A lone histidine, the only one in the chain, sat on a loop at the binding site of this target, a bacterial DUF1508 domain-containing protein. The binder was a nanobody.

Target sequence: MAGKFEIYKDKAGEFRFRLKASNGQSILASEGYKAKSGCTNGIASVRKNAPDDARYERKTTESGKFRFNLKSGNHQIIGTSESYESESARDNGIESVKKNAPDALINDTTD

Starting nanobody: QVQLQESGGGLVQPGGSLRLSCAASGFTLDDYLMSWVRQAPGEGREWVSSIEAGSGETYYDDSVKGRFTIARDNVKNTLYLLMDSLKSDDTAVYYCTTQIEDPEEGGIYRVWGQGTQVTVSS

The two are predicted to dock like this:
């Protein structure tokens, strides 16, 4: 099963996307957009920036867990990870985004 | 309540100057990357400039480099865009915006102001 982008509506009624790995796990999620075109543009930005390790911001949470953000050239966050229990799990998440994002197809669940 | 409110727009002649302000409430703007974005009639939104949380490192779109200056006043919790050498192509509604991370869910959301009109005409 290939990785995919999934467009969905959040609780506030805004459009969001998430990148799912081939095992179905969500590895990157977007902000909310008022129009679906925001998701399309955001997905294009993720595909473009995902191969570049310099675009990843590695973070430690207050509770001592590990996360990352993927950023555009404008330094905007284009996707954020879940929290991981270890640095190595977080780093594997980054590699999964690099592997899956460039070629992942879009499944629009809002149609 | 997290809010952003822009002001300072107006009508100016080419070559003129304006200072836009963005008052932030409900959060400390120094804790977030703050951005200016503009939208001309019939066009998509265009990123203009950003200033980093903490460090204050600034970034500019090539079309405004050397003419625009982003700045912040942490005492007034206010973001500025100082615009010099204005051109007709700078005519747009200018918005300030930021991304806020949700500490409970690990997600992010974006906050927009209502915008301020800048019109550059001869």

Both the structures and the verdicts on whether a replacement strengthened, weakened or maintained binding came from computation, not experiment. Numbering runs sequentially along each chain and follows no antibody scheme.

In the starting model, the nanobody's Leu33 and Tyr59 rested against that histidine, His75, while its Trp47 met target Asn74 and its Ser35 hydrogen-bonded to target Gln76. From CDR3, Gln99, Ile108 and Arg110 gathered around target Glu31, and Glu101 reached target Lys59 and Asn69.

Round 1 changed Gly107 to Arg in CDR3, and the design ranked about the same as the start. The glycine had only grazed target Thr80, whereas the arginine brought its positive charge near target Arg16. New packing elsewhere, against target Ile77 and Arg67, may have offset that repulsion. The replacement was not kept.

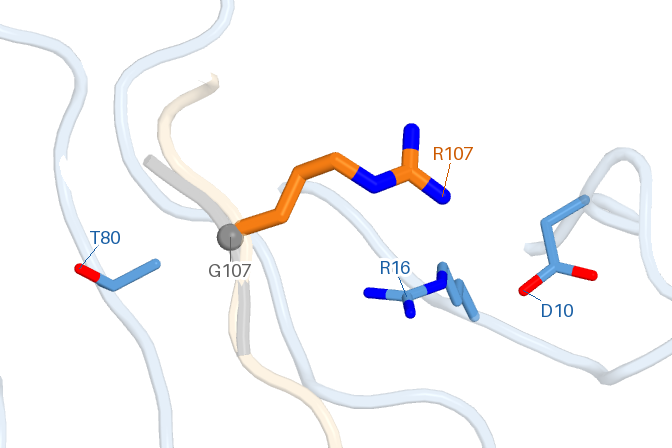
Gly107 to Arg, with the old residue in gray, the new one in orange, and target Asp10, Arg16 and Thr80 in blue. Dashes in these pictures mark polar contacts in a single prediction; the text goes by what most predictions agree on, which may be fewer bonds.

Round 2 combined Gly54 to Arg in CDR2 with Pro103 to Val and Tyr109 to Thr in CDR3, and came out far behind the start in the prediction. The nanobody could no longer be placed reliably. None of the original residues had made substantial contact, so lost contacts did not explain the drop.

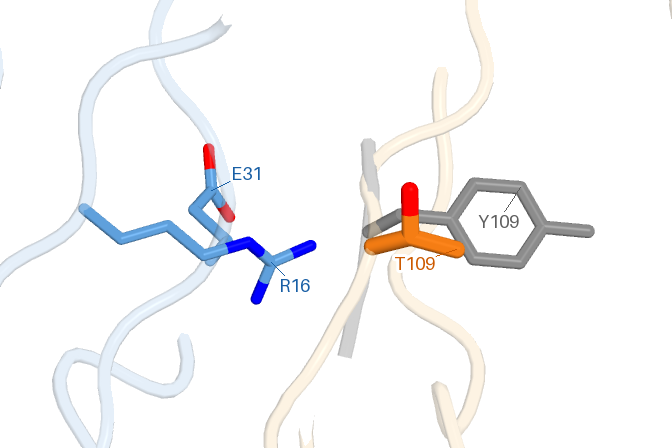
Tyr109 to Thr, with target Arg16 and Glu31.

In round 3, Tyr59 to Gly, Gly107 to Pro and Arg110 to Gln made the nanobody far less likely to bind, by the model. No dependable pose emerged. In CDR2, Tyr59 had covered target His75, while Arg110 had formed a salt bridge with target Glu31 and a hydrogen bond to Gln76. Either loss could have mattered, as could a stiffening proline.

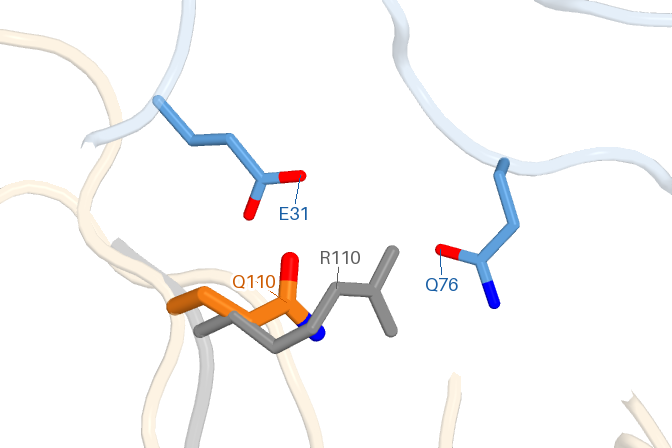
Arg110 to Gln, with target Glu31 and Gln76.

Round 4 tried Tyr109 to Thr alone, which ranked worse than the start. Both side chains merely brushed target Arg16 and Glu31, leaving no clear explanation at the interface.

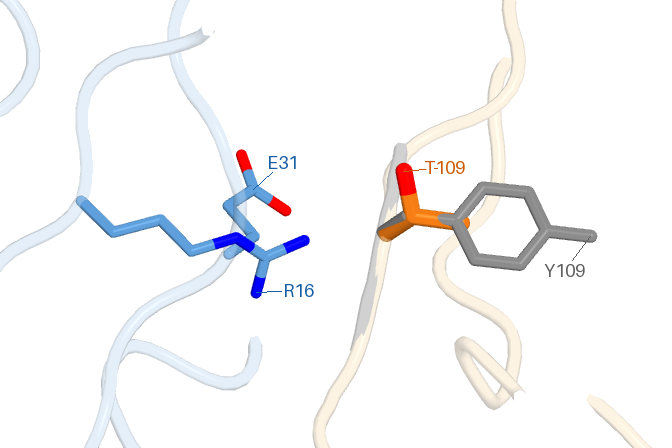
Tyr109 to Thr beside target Arg16 and Glu31.

Round 5 brought Tyr59 to Val, Glu101 to Asp and Tyr109 to Glu, and was inferior to the start by the score. The nanobody settled in a different pose. Its residue 59 moved from target His75 to Asn23, and residue 101 left target Lys59 and Asn69 for Tyr8 and Arg18. Its Glu109 found no lasting partner.

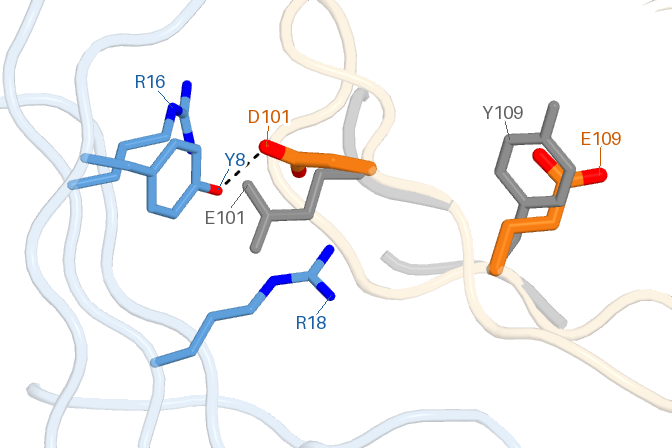
Glu101 to Asp and Tyr109 to Glu, with the old binder laid onto the new pose near target Tyr8, Arg16 and Arg18.

Ile108 to Thr, in round 6, came out behind the start in the prediction. The isoleucine had lain across target Ser30, Glu31, Ile77 and Thr80, and of these threonine packed against Ile77 alone. A new backbone hydrogen bond to target Gly32 and extra salt bridges elsewhere apparently could not make up for the smaller nonpolar surface.

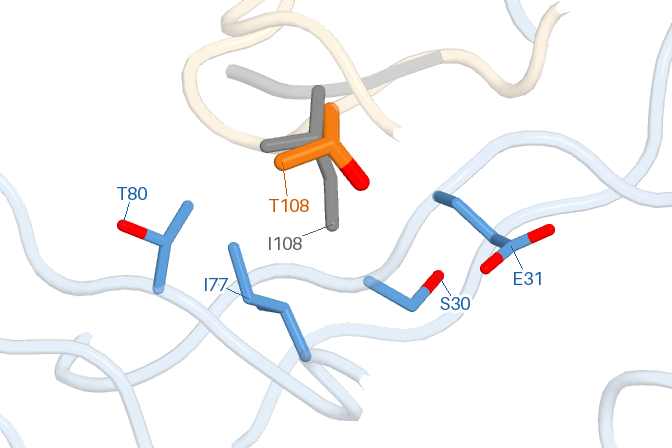
Ile108 to Thr among target Ser30, Glu31, Ile77 and Thr80.

Round 7 joined Asp30 to Ser in CDR1 with Gly106 to Met and Gly107 to Arg in CDR3, and ranked far better than the start. Where Gly106 had hardly reached the target, methionine nestled against the stretch from Ser26 to Ala29 and against Ser81 and Glu82. The binder's Arg107 now formed a salt bridge with target Asp10, though it lay near Arg16, and binder position 30 stayed out of contact.

Since Arg107 alone had changed little, the long, flexible methionine was the likeliest contributor, although this round did not isolate it. All three replacements were carried forward as the best design so far.

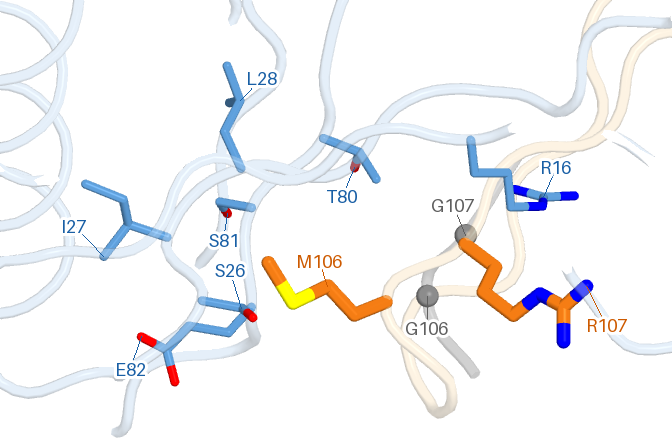
Gly106 to Met and Gly107 to Arg, with target Arg16, Ser26 to Leu28 and Thr80 to Glu82.

With Arg110 to His in round 8, that design became far less likely to bind, by the model, and had no trustworthy pose. Histidine is shorter and mostly uncharged, so it probably could not maintain the arginine's links to target Glu31 and Gln76.

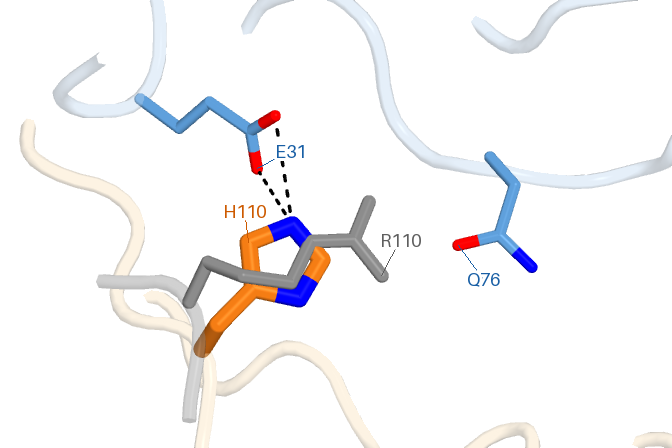
Arg110 to His, with target Glu31 and Gln76.

Round 9, Met106 to Val, was far inferior by the score to the best design so far. Of the target patch that methionine had covered, valine retained only Glu82, and the binder's Pro103 came away from target Arg67. The short, branched side chain seemed unable to span the patch.

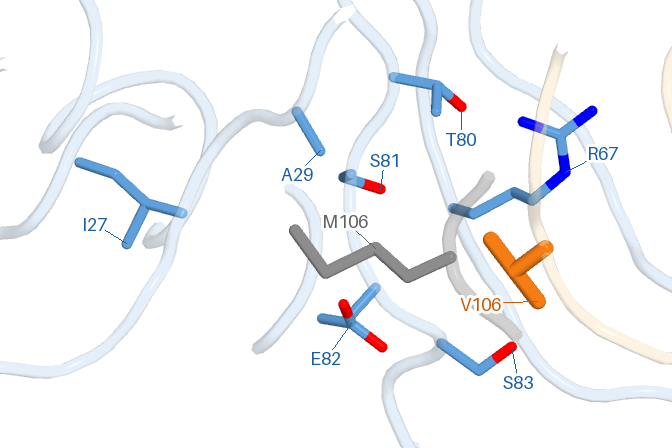
Met106 to Val, with target Ile27, Ala29, Arg67 and Thr80 to Ser83.

Round 10 introduced Ala53 to Pro in CDR2, Met106 to Phe and Arg107 to Glu, and ranked worse. Phenylalanine covered most of the methionine's patch and added target Arg18, while position 53 made no steady contact either way. Glutamate gave up the salt bridge to target Asp10, a plausible cost that could not be separated from the other replacements.

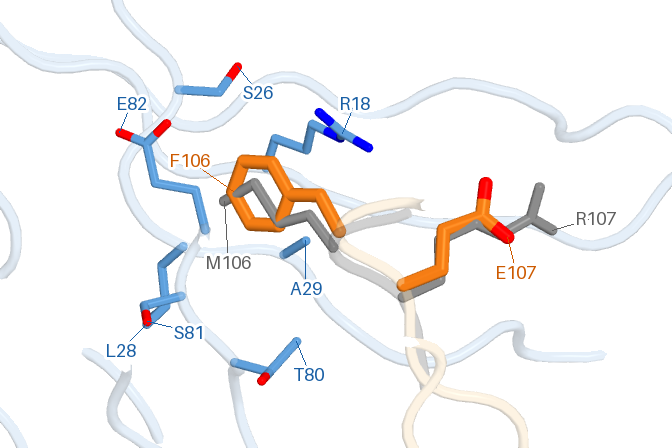
Met106 to Phe and Arg107 to Glu, with target Arg18, Ser26, Leu28, Ala29 and Thr80 to Glu82.

In round 11, Glu101 to Gln came out level in the prediction and was not adopted. The salt bridges to target Lys59 and Arg67 disappeared, but glutamine kept the hydrogen bond to Asn69, added one to Thr80 and leaned on Arg67. With neighboring CDR3 residues also gaining hydrogen bonds, the charge appeared dispensable.

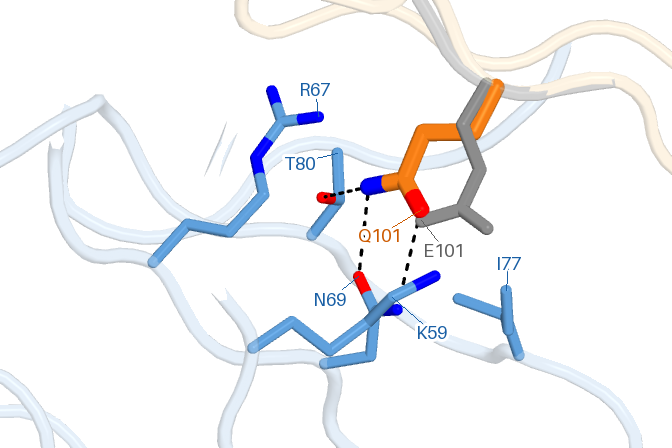
Glu101 to Gln among target Lys59, Arg67, Asn69, Ile77 and Thr80.

Round 12 combined Pro103 to Phe, Met106 to Phe and Arg107 to Glu, and ranked far worse than the best design so far. Both rings found partners, Phe103 at target Thr61 and Arg67 and Phe106 across the methionine's patch. However, the salt bridges from binder position 107 to target Asp10 and from binder Glu101 to target Arg67 were lost. Comparison with round 10 suggested an added cost from replacing the proline, perhaps through loop shape.

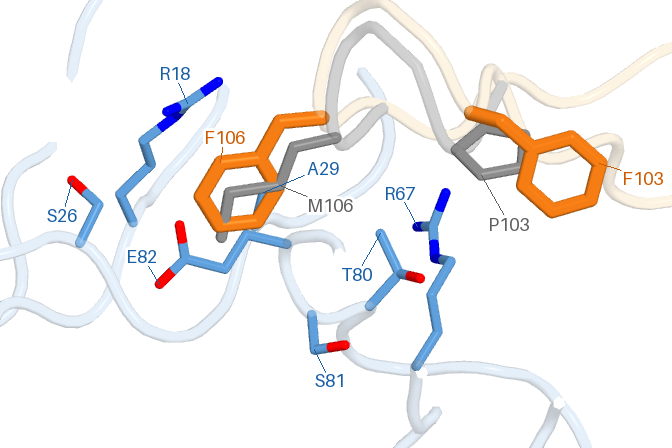
Met106 to Phe and Pro103 to Phe, with target Arg18, Ser26, Ala29, Arg67 and Thr80 to Glu82.

Met106 to Ser, in round 13, left the nanobody less likely to bind, by the model. The small polar side chain only skimmed target Thr80 to Ser83, again pointing to the value of methionine's reach. The contacts did not explain why serine cost less than valine.

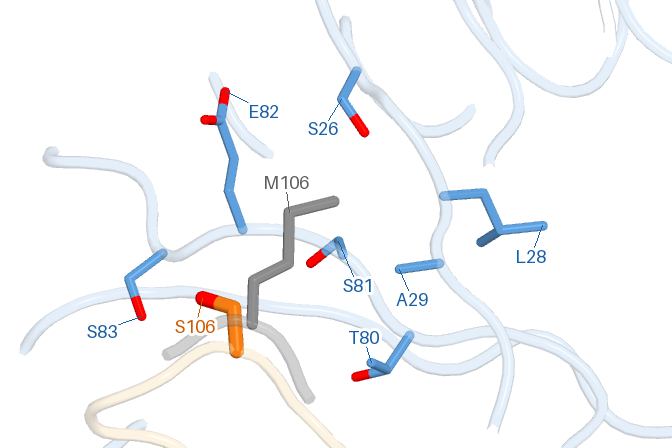
Met106 to Ser, with target Ser26, Leu28, Ala29 and Thr80 to Ser83.

Round 14 applied Tyr109 to Thr, which was superior by the score and became part of the best design so far. Either residue made only glancing contact with target Arg16. Elsewhere, binder Ile108 lost its packing against target Ser30 and binder Glu52 approached the like-charged target Glu57, neither an obvious benefit. The same replacement had hurt in round 4, so its effect may have depended on the altered CDR3 around it.

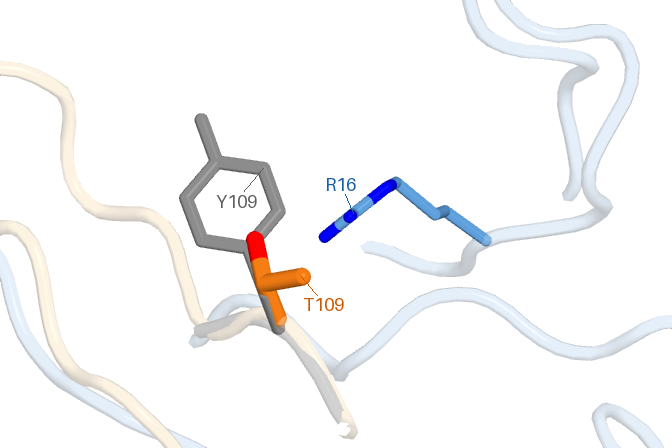
Tyr109 to Thr beside target Arg16.

Round 15 changed Ser35 to Asn in CDR1 and ranked on a par with this new design, so serine stayed. Asparagine, also small and polar, preserved the hydrogen bond to target Gln76. The binder's Glu52 lost both a salt bridge to target Lys71 and its proximity to Glu57, effects that may have cancelled.

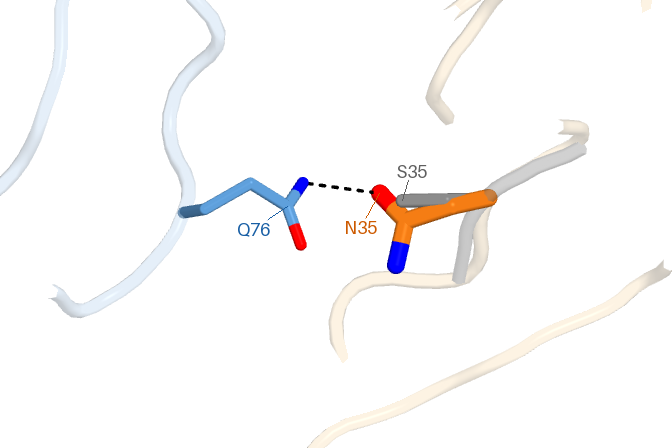
Ser35 to Asn beside target Gln76.

Ser35 to Asp, Arg107 to Phe and Arg110 to Ile put round 16 far behind in the prediction. No convincing complex formed. The arginines that had paired with target Asp10 and Glu31 were gone and an acid had been added, which probably spoiled the charge match.

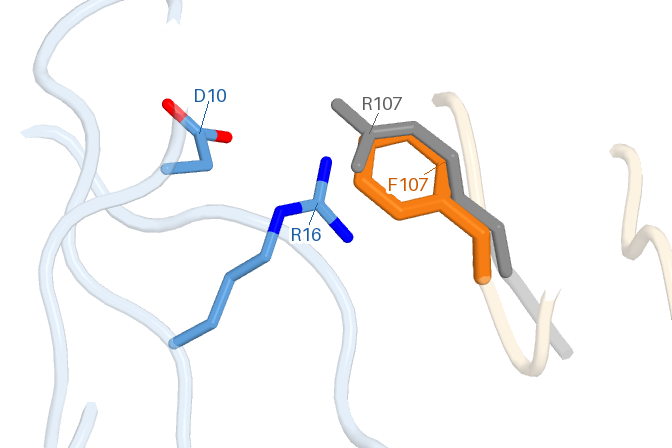
Arg107 to Phe, with target Asp10 and Arg16.

Round 17 tried Leu33 to Tyr and Ser35 to Thr in CDR1 with Glu101 to Asp, and was far inferior by the score. Tyrosine still met target His75, and aspartate kept the links to target Lys59, Arg67 and Asn69. Threonine, however, lost the hydrogen bond to target Gln76, and framework Trp47 parted from target Asn74. Bulkier CDR1 residues may have disturbed the fit against that loop, though no single cause was isolated.

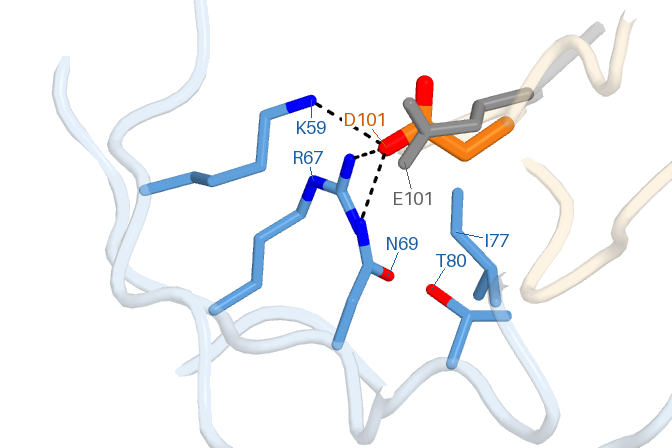
Glu101 to Asp among target Lys59, Arg67, Asn69, Ile77 and Thr80.

The best design overall came from round 14 and ranked far better than the start, with a confidently predicted interface. It carried Asp30 to Ser, Gly106 to Met, Gly107 to Arg and Tyr109 to Thr.

Final nanobody: QVQLQESGGGLVQPGGSLRLSCAASGFTLSDYLMSWVRQAPGEGREWVSSIEAGSGETYYDDSVKGRFTIARDNVKNTLYLLMDSLKSDDTAVYYCTTQIEDPEEMRITRVWGQGTQVTVSS

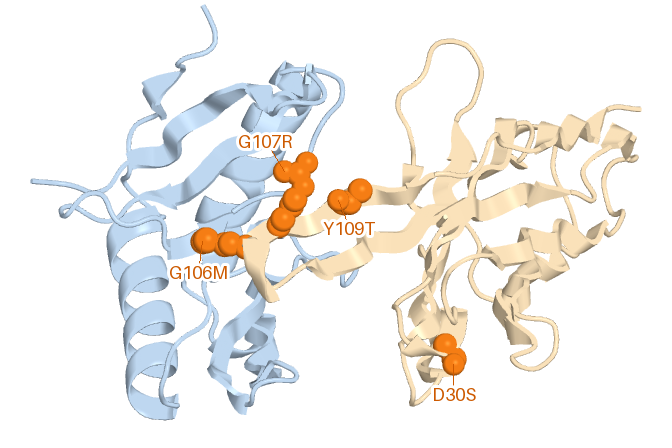
The final complex, with the target in pale blue, the binder in pale orange and side chains that differ from the start as orange spheres.

The predictions favored an interface carried mainly by CDR3. They preferred a long, flexible, nonpolar side chain at 106, reaching from the target's Ser26 to Ala29 stretch across to Ser81 and Glu82, and isoleucine at 108 against target Ile77 and Thr80. Arginine suited position 110, facing target Glu31 and Gln76, and in the company of Met106 it also suited 107, facing target Asp10. Position 101 accepted glutamate or glutamine for hydrogen bonding to target Asn69, and 35 accepted serine or asparagine for target Gln76. Threonine at 109 helped only in the later background.

The model disfavored shorter side chains at 106 or 108 and every design lacking Arg110. Designs with glutamate at 107, or with replacements of the binder's Leu33 or Tyr59 around target His75, also fell behind, although those changes were only seen in combination with others.